Editing an antibody against a Bradyrhizobium histidine kinase

The target was a histidine kinase from Bradyrhizobium, possibly just one domain of it: MNINPASRIIAELRPKYEIKIDLDERCFLFPAGKSVSQLLLLSDGHTILIDAVYPFNQARTPPRLAALDLDDAREFGRRLVEAVHTARTQLVGTNGIRISINVIANGYHLQFGDMNAATELFLGTGCIWRVCQGLLRIVDLIAPIESN

The starting antibody Fv, with its heavy chain (HC) and light chain (LC) each numbered sequentially, was: VH: EVQLQESGPSLVKPSQTLSLTCSVTGDSDSKGGMSWIRKFPGNKLEYMGYILDERDIFYHPSLKSRISITRDTSKNQHYLQLSSVTTEDTATYYCANKFLDYWGEGTLVTVSA VL: DIVLTQSPATLSVTPGDSVSLSCRASQSYNNPVHWYQQKSHESPRLLIKYALLDLSGIPSRFSGSGSGTDFTLSINSVETEDFGMYFCQQNSVNPTTFGGGTKLEIK

The predicted pose of the binder on its target:
Amino acid sequence: MNINPASRIIAELRPKYEIKIDLDERCFLFPAGKSVSQLLLLSDGHTILIDAVYPFNQARTPPRLAALDLDDAREFGRRLVEAVHTARTQLVGTNGIRISINVIANGYHLQFGDMNAATELFLGTGCIWRVCQGLLRIVDLIAPIESN
Amino acid sequence: EVQLQESGPSLVKPSQTLSLTCSVTGDSDSKGGMSWIRKFPGNKLEYMGYILDERDIFYHPSLKSRISITRDTSKNQHYLQLSSVTTEDTATYYCANKFLDYWGEGTLVTVSA
Amino acid sequence: DIVLTQSPATLSVTPGDSVSLSCRASQSYNNPVHWYQQKSHESPRLLIKYALLDLSGIPSRFSGSGSGTDFTLSINSVETEDFGMYFCQQNSVNPTTFGGGTKLEIK
């Protein structure tokens, strides 16, 4: 199925939570092949935004990769673990923004949104666990597991 | 927007070392990894290996004893060296990004006495 | 190594025909293949990512299907610009491998 790329305006939010995920030099955005130094997770408690951050001295606005609700963010974290464990492509989301996690030699190739217009993020094997940790942490900040 | 261009000699004598350069231009910082592929006469493609960084280099097992893939990120260049060539190494050589989305134009290298 | 076997080796067609090109993996590794077109004197061009996904700028007459070990590239109503070589490729297991290719030629 081809999903036409569409201009969309990701809703502005006032963040209550922020997680910075430091990435190493093995993480890139495509098609340009530009290095990504961090992922920035921002949330108002309902929506989690995922922004890429370019290395120091970049003039460009960082790209927004995704806007997830809490259920999709949990699924994303779970599917990252499954991709590592099974070495099989994982898909996230059924009705909203979709993420594909493709397992390739020496890393992971993530596609966000419409496959024909999606921004693609390569994560080296060392980066994947940092992303998993960041996702679990922001989900826990928003909706902590009940403790009695 | 990213462009890849192979360069180097088009004729190499047997037993010599084939040396090629891949130059990266456009909207890329050359840190995204690079693959080398060759196409033999008869249209067979062979993946030769990649470099992601100096700690993560892969060589095809059949070439491991003769191949070296390196880079100079300050020059936005990647390099292929293949030692002890024979006429069976005659092929068109391509560089491409790690995912094989973008390919260079290719350069024909003939190994002949 | 994962061996990708493409068939047929050569496919002779008239413009307007619809065709299917086969790629079979020697074992299931539960990940998709990719498809490339290479015309004379050109570099390979990615047509289909991950067995199924169409790419921007690729004509809609190209489509991919399949899973497991059997994958297919379909071309509806072949045009004269489509003649050339077609390769499948996997990059999930080192070494990256290509199929032997199918030559699509004018009848």

Every structure and every effect on binding described here was computed, not measured.

The first mutant changed L to Q at LC position 53, where the leucine had only grazed target Q111 and M115. Predicted affinity held about level, and the starting design was retained. The glutamine made no lasting contact, suggesting that neither side chain contributed much in this setting.

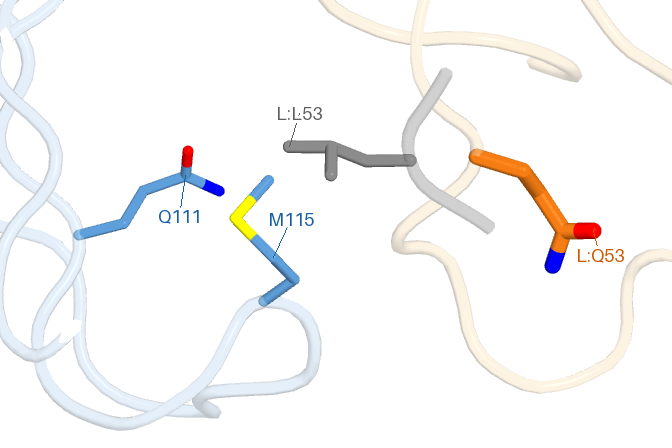
LC L to Q at position 53 beside target Q111 and M115, with the old side chain in gray, the new one in orange and target residues in blue. Only one of the repeated predictions is pictured each time, with dashes for its possible hydrogen bonds; the discussion ignores those that don't recur across predictions.

The next edit was Y to Q at LC position 50. The tyrosine had rested against target N102 and Q111 and hydrogen-bonded to H109. Predicted affinity rose, making this the best design so far. The glutamine had no consistent partner on the target, so the contacts did not explain the gain.

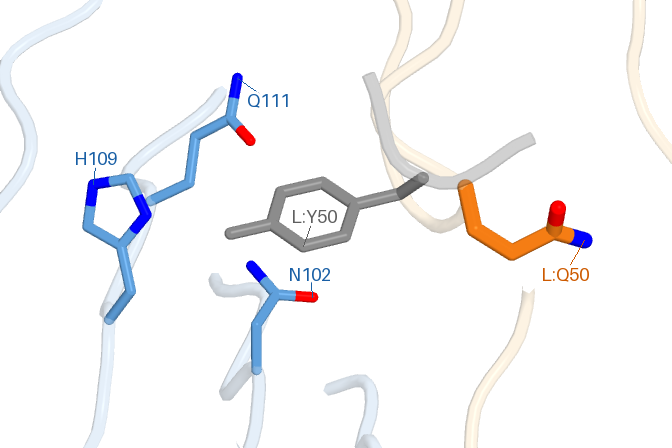
LC Y to Q at position 50, with target N102, H109 and Q111.

At HC position 31, K to F replaced a lysine that had brushed target F28, G33 and S35. The edit was predicted to diminish binding sharply and was dropped. No reliable bound arrangement emerged. A rigid aromatic ring may have fitted poorly where a flexible, charged side chain could turn toward water.

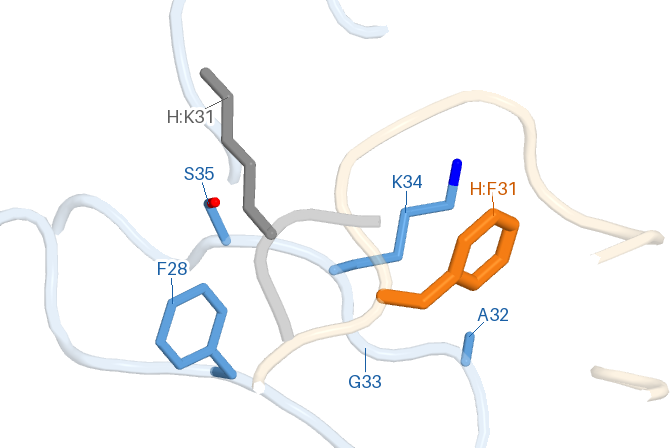
HC K to F at position 31, overlaid on the earlier pose near target F28, G33 and S35.

Another mutant combined G to P at HC position 33, F to L at HC position 99 and N to L at LC position 94. The glycine had lacked a regular contact, the phenylalanine had nestled among target F30, I104, H109 and F122, and the asparagine had just reached target A105. Predicted affinity fell, and the combination was discarded. The proline met target F28 and F30, HC L99 touched target F30, H109 and E120, and LC L94 lay against target A105. Elsewhere, HC K98 lost its hydrogen bond to target N106. The new packing apparently did not repay what was disturbed, though no single edit could be blamed.

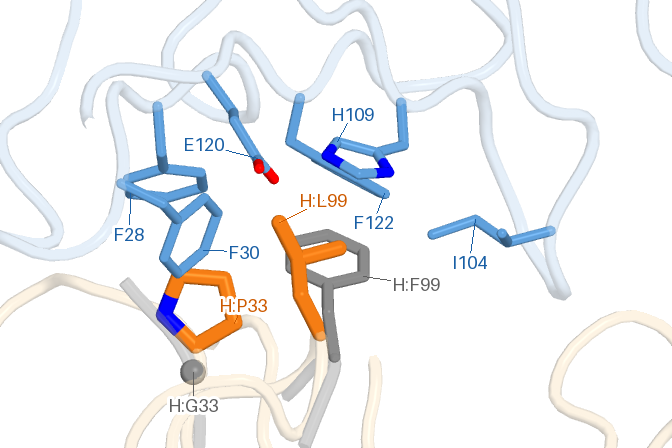
HC F to L at position 99 and G to P at position 33, with target F28, F30, H109 and F122.

Next came S to F at HC position 28, Y to D at HC position 102 and N to D at LC position 30. The serine had sat against target A32 and hydrogen-bonded to its backbone, the tyrosine had covered target P31, and the asparagine had touched target A87 and R88. Predicted affinity fell steeply, and the edits were rejected. The antibody could not be placed with confidence, perhaps because it had lost both a small hydrogen-bonding group and a ring suited to packing on proline.

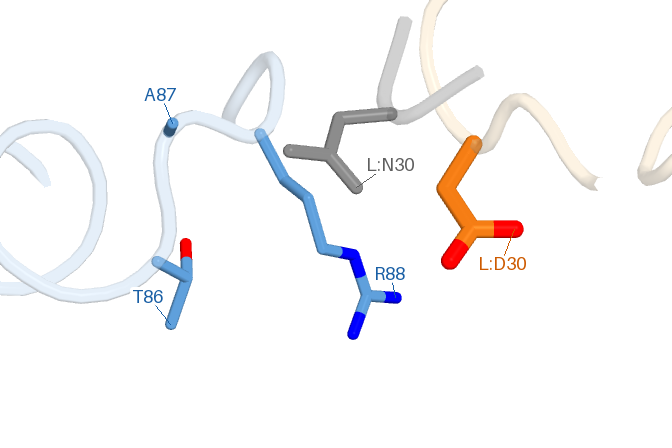
LC N to D at position 30, with target T86, A87 and R88.

The following mutant carried K to L at HC position 98, D to G at HC position 101 and L to E at LC position 52. The lysine had hydrogen-bonded to target N106, the aspartate had lain near the similarly charged target E120, and the leucine had pressed against target I97, S100 and Q111. Together they were predicted to diminish binding greatly, and none was kept. The bound geometry was uncertain. Placing a charge against isoleucine or losing the hydrogen bond could have outweighed any relief from repulsion.

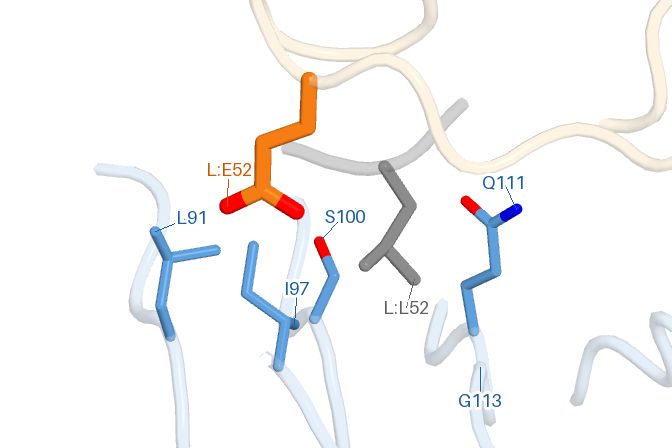
LC L to E at position 52, overlaid on the earlier pose near target I97, S100 and Q111.

Three LC edits followed: N to Y at position 30, A to M at position 51 and S to I at position 92. The asparagine had leaned on target A87 and R88, the alanine had made no regular contact, and the serine had hydrogen-bonded to the backbone of target V103. A large fall in predicted affinity ruled the set out. No dependable complex was obtained, but all three replacements were bulkier, making crowding a plausible cause.

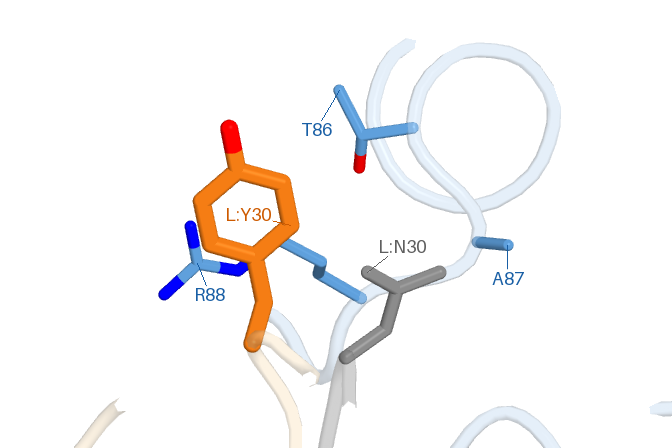
LC N to Y at position 30, overlaid on the earlier pose near target A87 and R88.

In the HC, R to H at position 55 was combined with D to R at position 56 and N to L at position 97. The arginine had formed a salt bridge with target E25 while lying near the positive R26. The aspartate had paired with target R26 and hydrogen-bonded to N106, and the asparagine had touched target F30. Predicted affinity fell far below that of the best design so far, which stayed in place. The mutant had no convincing pose. Removing both salt bridges and facing target R26 with a new arginine probably contributed.

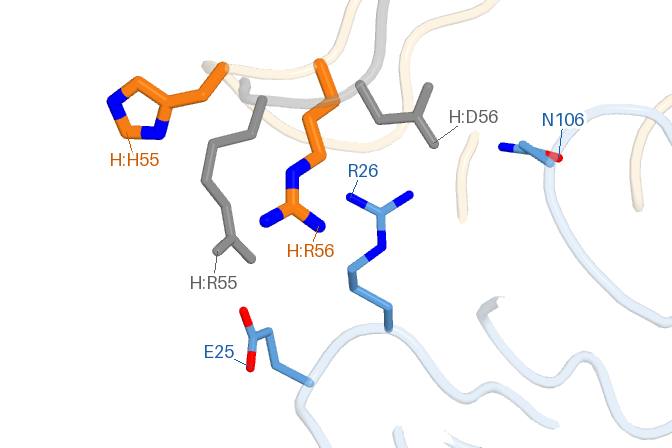
HC D to R at position 56 and R to H at position 55, overlaid on the earlier pose near target E25, R26 and N106.

N to D at LC position 30 was then tested alone, replacing the amide beside target A87 and R88. It was predicted to diminish binding and was not adopted. The aspartate still touched target R88 but formed no salt bridge. LC P32 gained contact with target T89, while HC R55 lost its bridge to target E25. An opposite charge nearby was seemingly not enough to repay drawing a carboxylate out of water.

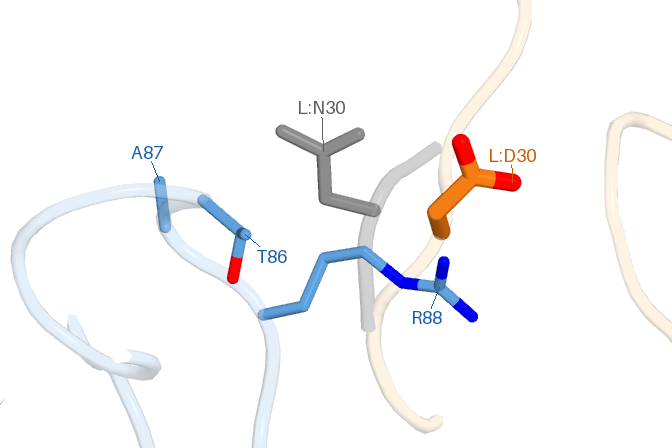
LC N to D at position 30, beside target T86, A87 and R88.

The next mutant joined F to L at HC position 99 with P to N at LC position 32 and Q to Y at LC position 50, restoring the original tyrosine. The phenylalanine had contacted target F30, I104, H109 and F122, the proline had skimmed target T89, and the glutamine had held no steady partner. Predicted affinity rose, and all three edits entered the best design so far.

HC L99 kept contact with target F30 and H109, and LC N32 hydrogen-bonded to the backbone of target V103. LC Y50 lay against target N102, I104 and H109, hydrogen-bonding to the histidine. The gain came despite lost salt bridges from HC R55 and D56. The smaller leucine may have let the tyrosine reach target I104, which could explain why tyrosine suited this setting although replacing it had helped earlier. The edits' separate contributions remained unknown.

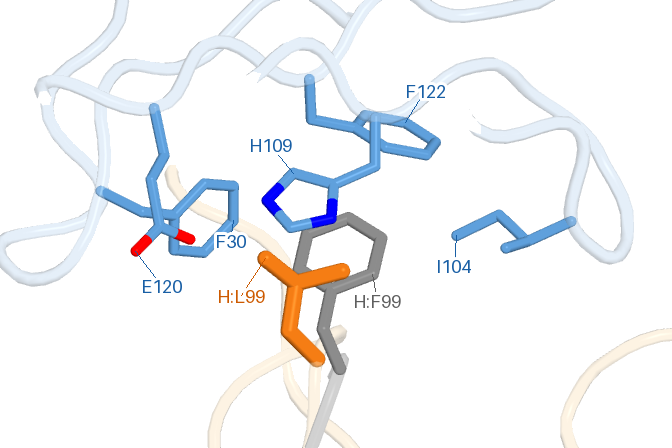
HC F to L at position 99, with target F30, I104, H109 and F122.

G to P at HC position 33 was next made by itself, at a glycine that now lightly touched target F28. Predicted affinity fell sharply, so the glycine stayed. The proline again met target F28 and F30, but HC K31 lost contact with target S35, and HC D53 with target R26. Both mutants with this proline had fared poorly, suggesting that its constrained backbone cost more than its packing returned.

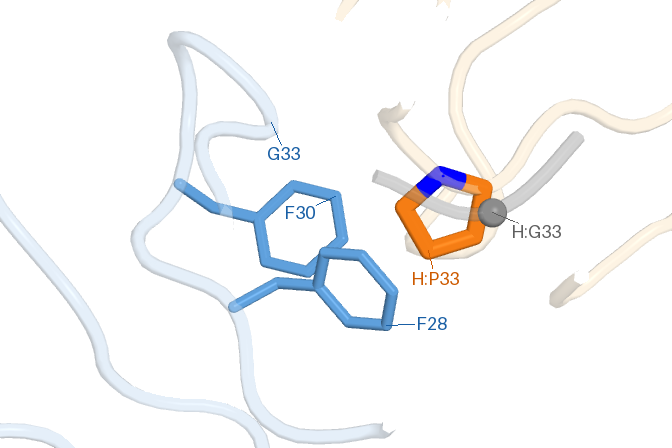
HC G to P at position 33, with target F28, F30 and G33.

Two LC edits were then paired, L to Q at position 53 and N to L at position 94. The leucine had grazed target Q111, and the asparagine had hydrogen-bonded to target N106. The pair was predicted to boost binding and was carried forward. LC Q53 now hydrogen-bonded to target Q111 and touched M115, while LC L94 covered target A105 and N106. LC N30 also gained a hydrogen bond to the backbone of target V103, although HC K98 and LC S92 lost theirs to target A105. Each edit had appeared before in a mutant that brought no gain, so their value probably depended on the surrounding residues.

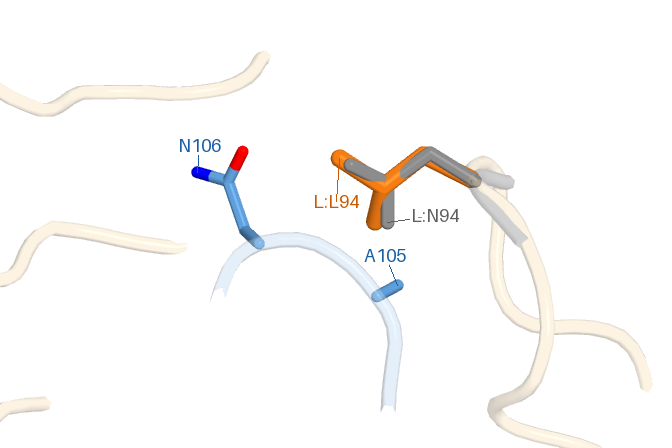
LC N to L at position 94, with target A105 and N106.

Another mutant brought L to W at HC position 52, L to I at HC position 99 and D to E at LC position 54. HC L52 had rested on target R26, F28 and F122, HC L99 had touched target F30 and H109, and the aspartate had brushed target M115 and N116. Predicted affinity fell, and the edits were set aside. The tryptophan and glutamate reached no new partners, and the isoleucine traded target H109 for F122. Hydrogen bonds from HC S28 and G32 to the target backbone disappeared, hinting that the altered shapes had shifted the fit.

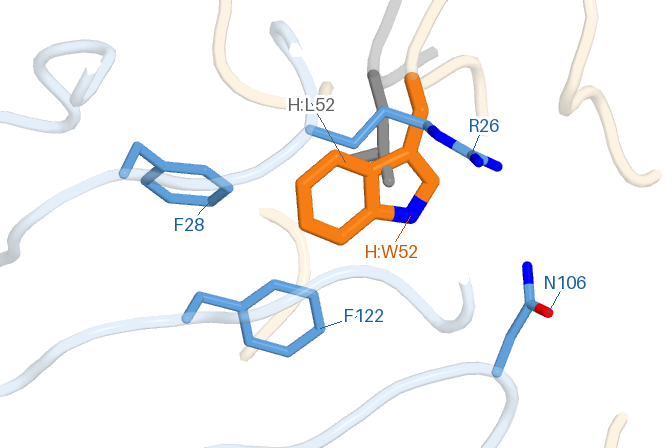
HC L to W at position 52, with target R26, F28 and F122.

G to H at HC position 32 was tested with D to Y at HC position 53 and L to Y at LC position 94. The glycine had shared a backbone hydrogen bond with target G33, the aspartate had touched target R26 near the negative E25, and the leucine had covered target A105 and N106. The set was predicted to diminish binding severely and was dropped. No trustworthy pose emerged, possibly because the three added rings lacked room.

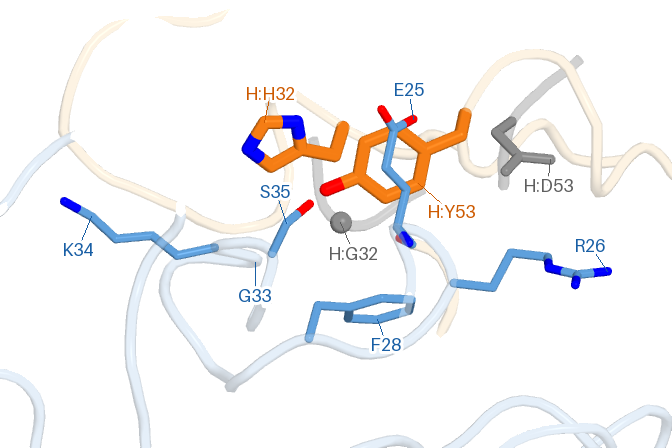
HC D to Y at position 53 and G to H at position 32, overlaid on the earlier pose near target E25, R26 and G33.

In the HC, S to I at position 28 was paired with D to K at position 53. The serine had hydrogen-bonded to the backbone of target A32, and the aspartate had sat beside target E25 and R26. Predicted affinity fell a long way, leaving the best design so far unchanged. The new contacts could not be modelled reliably. Lysine might have attracted target E25 but repelled R26, and isoleucine lacked the serine's hydroxyl.

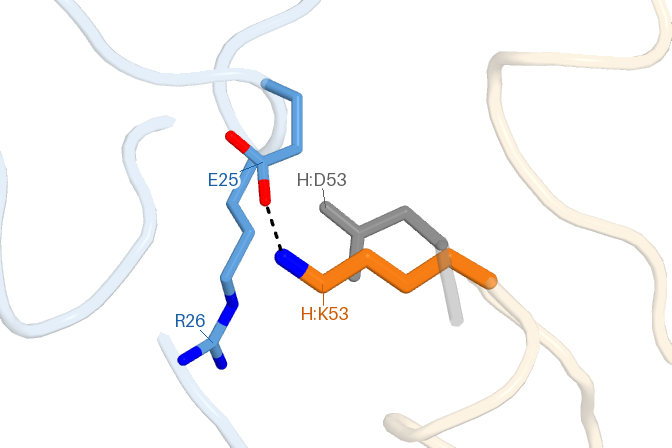
HC D to K at position 53, with target E25 and R26.

The best design overall was: VH: EVQLQESGPSLVKPSQTLSLTCSVTGDSDSKGGMSWIRKFPGNKLEYMGYILDERDIFYHPSLKSRISITRDTSKNQHYLQLSSVTTEDTATYYCANKLLDYWGEGTLVTVSA VL: DIVLTQSPATLSVTPGDSVSLSCRASQSYNNNVHWYQQKSHESPRLLIKYALQDLSGIPSRFSGSGSGTDFTLSINSVETEDFGMYFCQQNSVLPTTFGGGTKLEIK

Its predicted affinity was far above that of the start, and its interface was modelled with confidence. It carried F to L at HC position 99 and, in the LC, P to N at position 32, L to Q at position 53 and N to L at position 94. LC position 50 had returned to tyrosine.

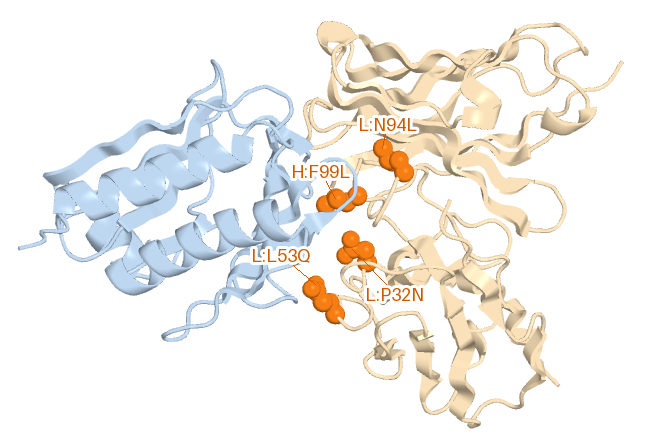
The final complex, with the target in pale blue, the antibody in pale orange and side chains that differ from the start as orange spheres.

Against this target, the predictions favored moderately sized nonpolar groups on the aromatic patch of target F28, F30 and F122, supplied by HC L52, L99 and the side chain of K98. They also favored hydrogen bonds to exposed backbone: the small HC S28 and G32 at target A32 and G33, and LC N30, N32 and N91 at target V103 and A105. In the preferred combination, LC Y50 laid a ring against target I104 and H109, LC Q53 offered an amide to target Q111, and LC L94 covered target A105 and N106. Positive side chains at HC R55, HC R71 and LC K49 paired with target D24, E25 and E120, respectively.

The predictions disfavored phenylalanine at HC position 31, proline at HC position 33 and aspartate at LC position 30, each tested alone. Combined edits argued less directly against bulk at HC positions 28 and 32 and against new positive charges facing target R26.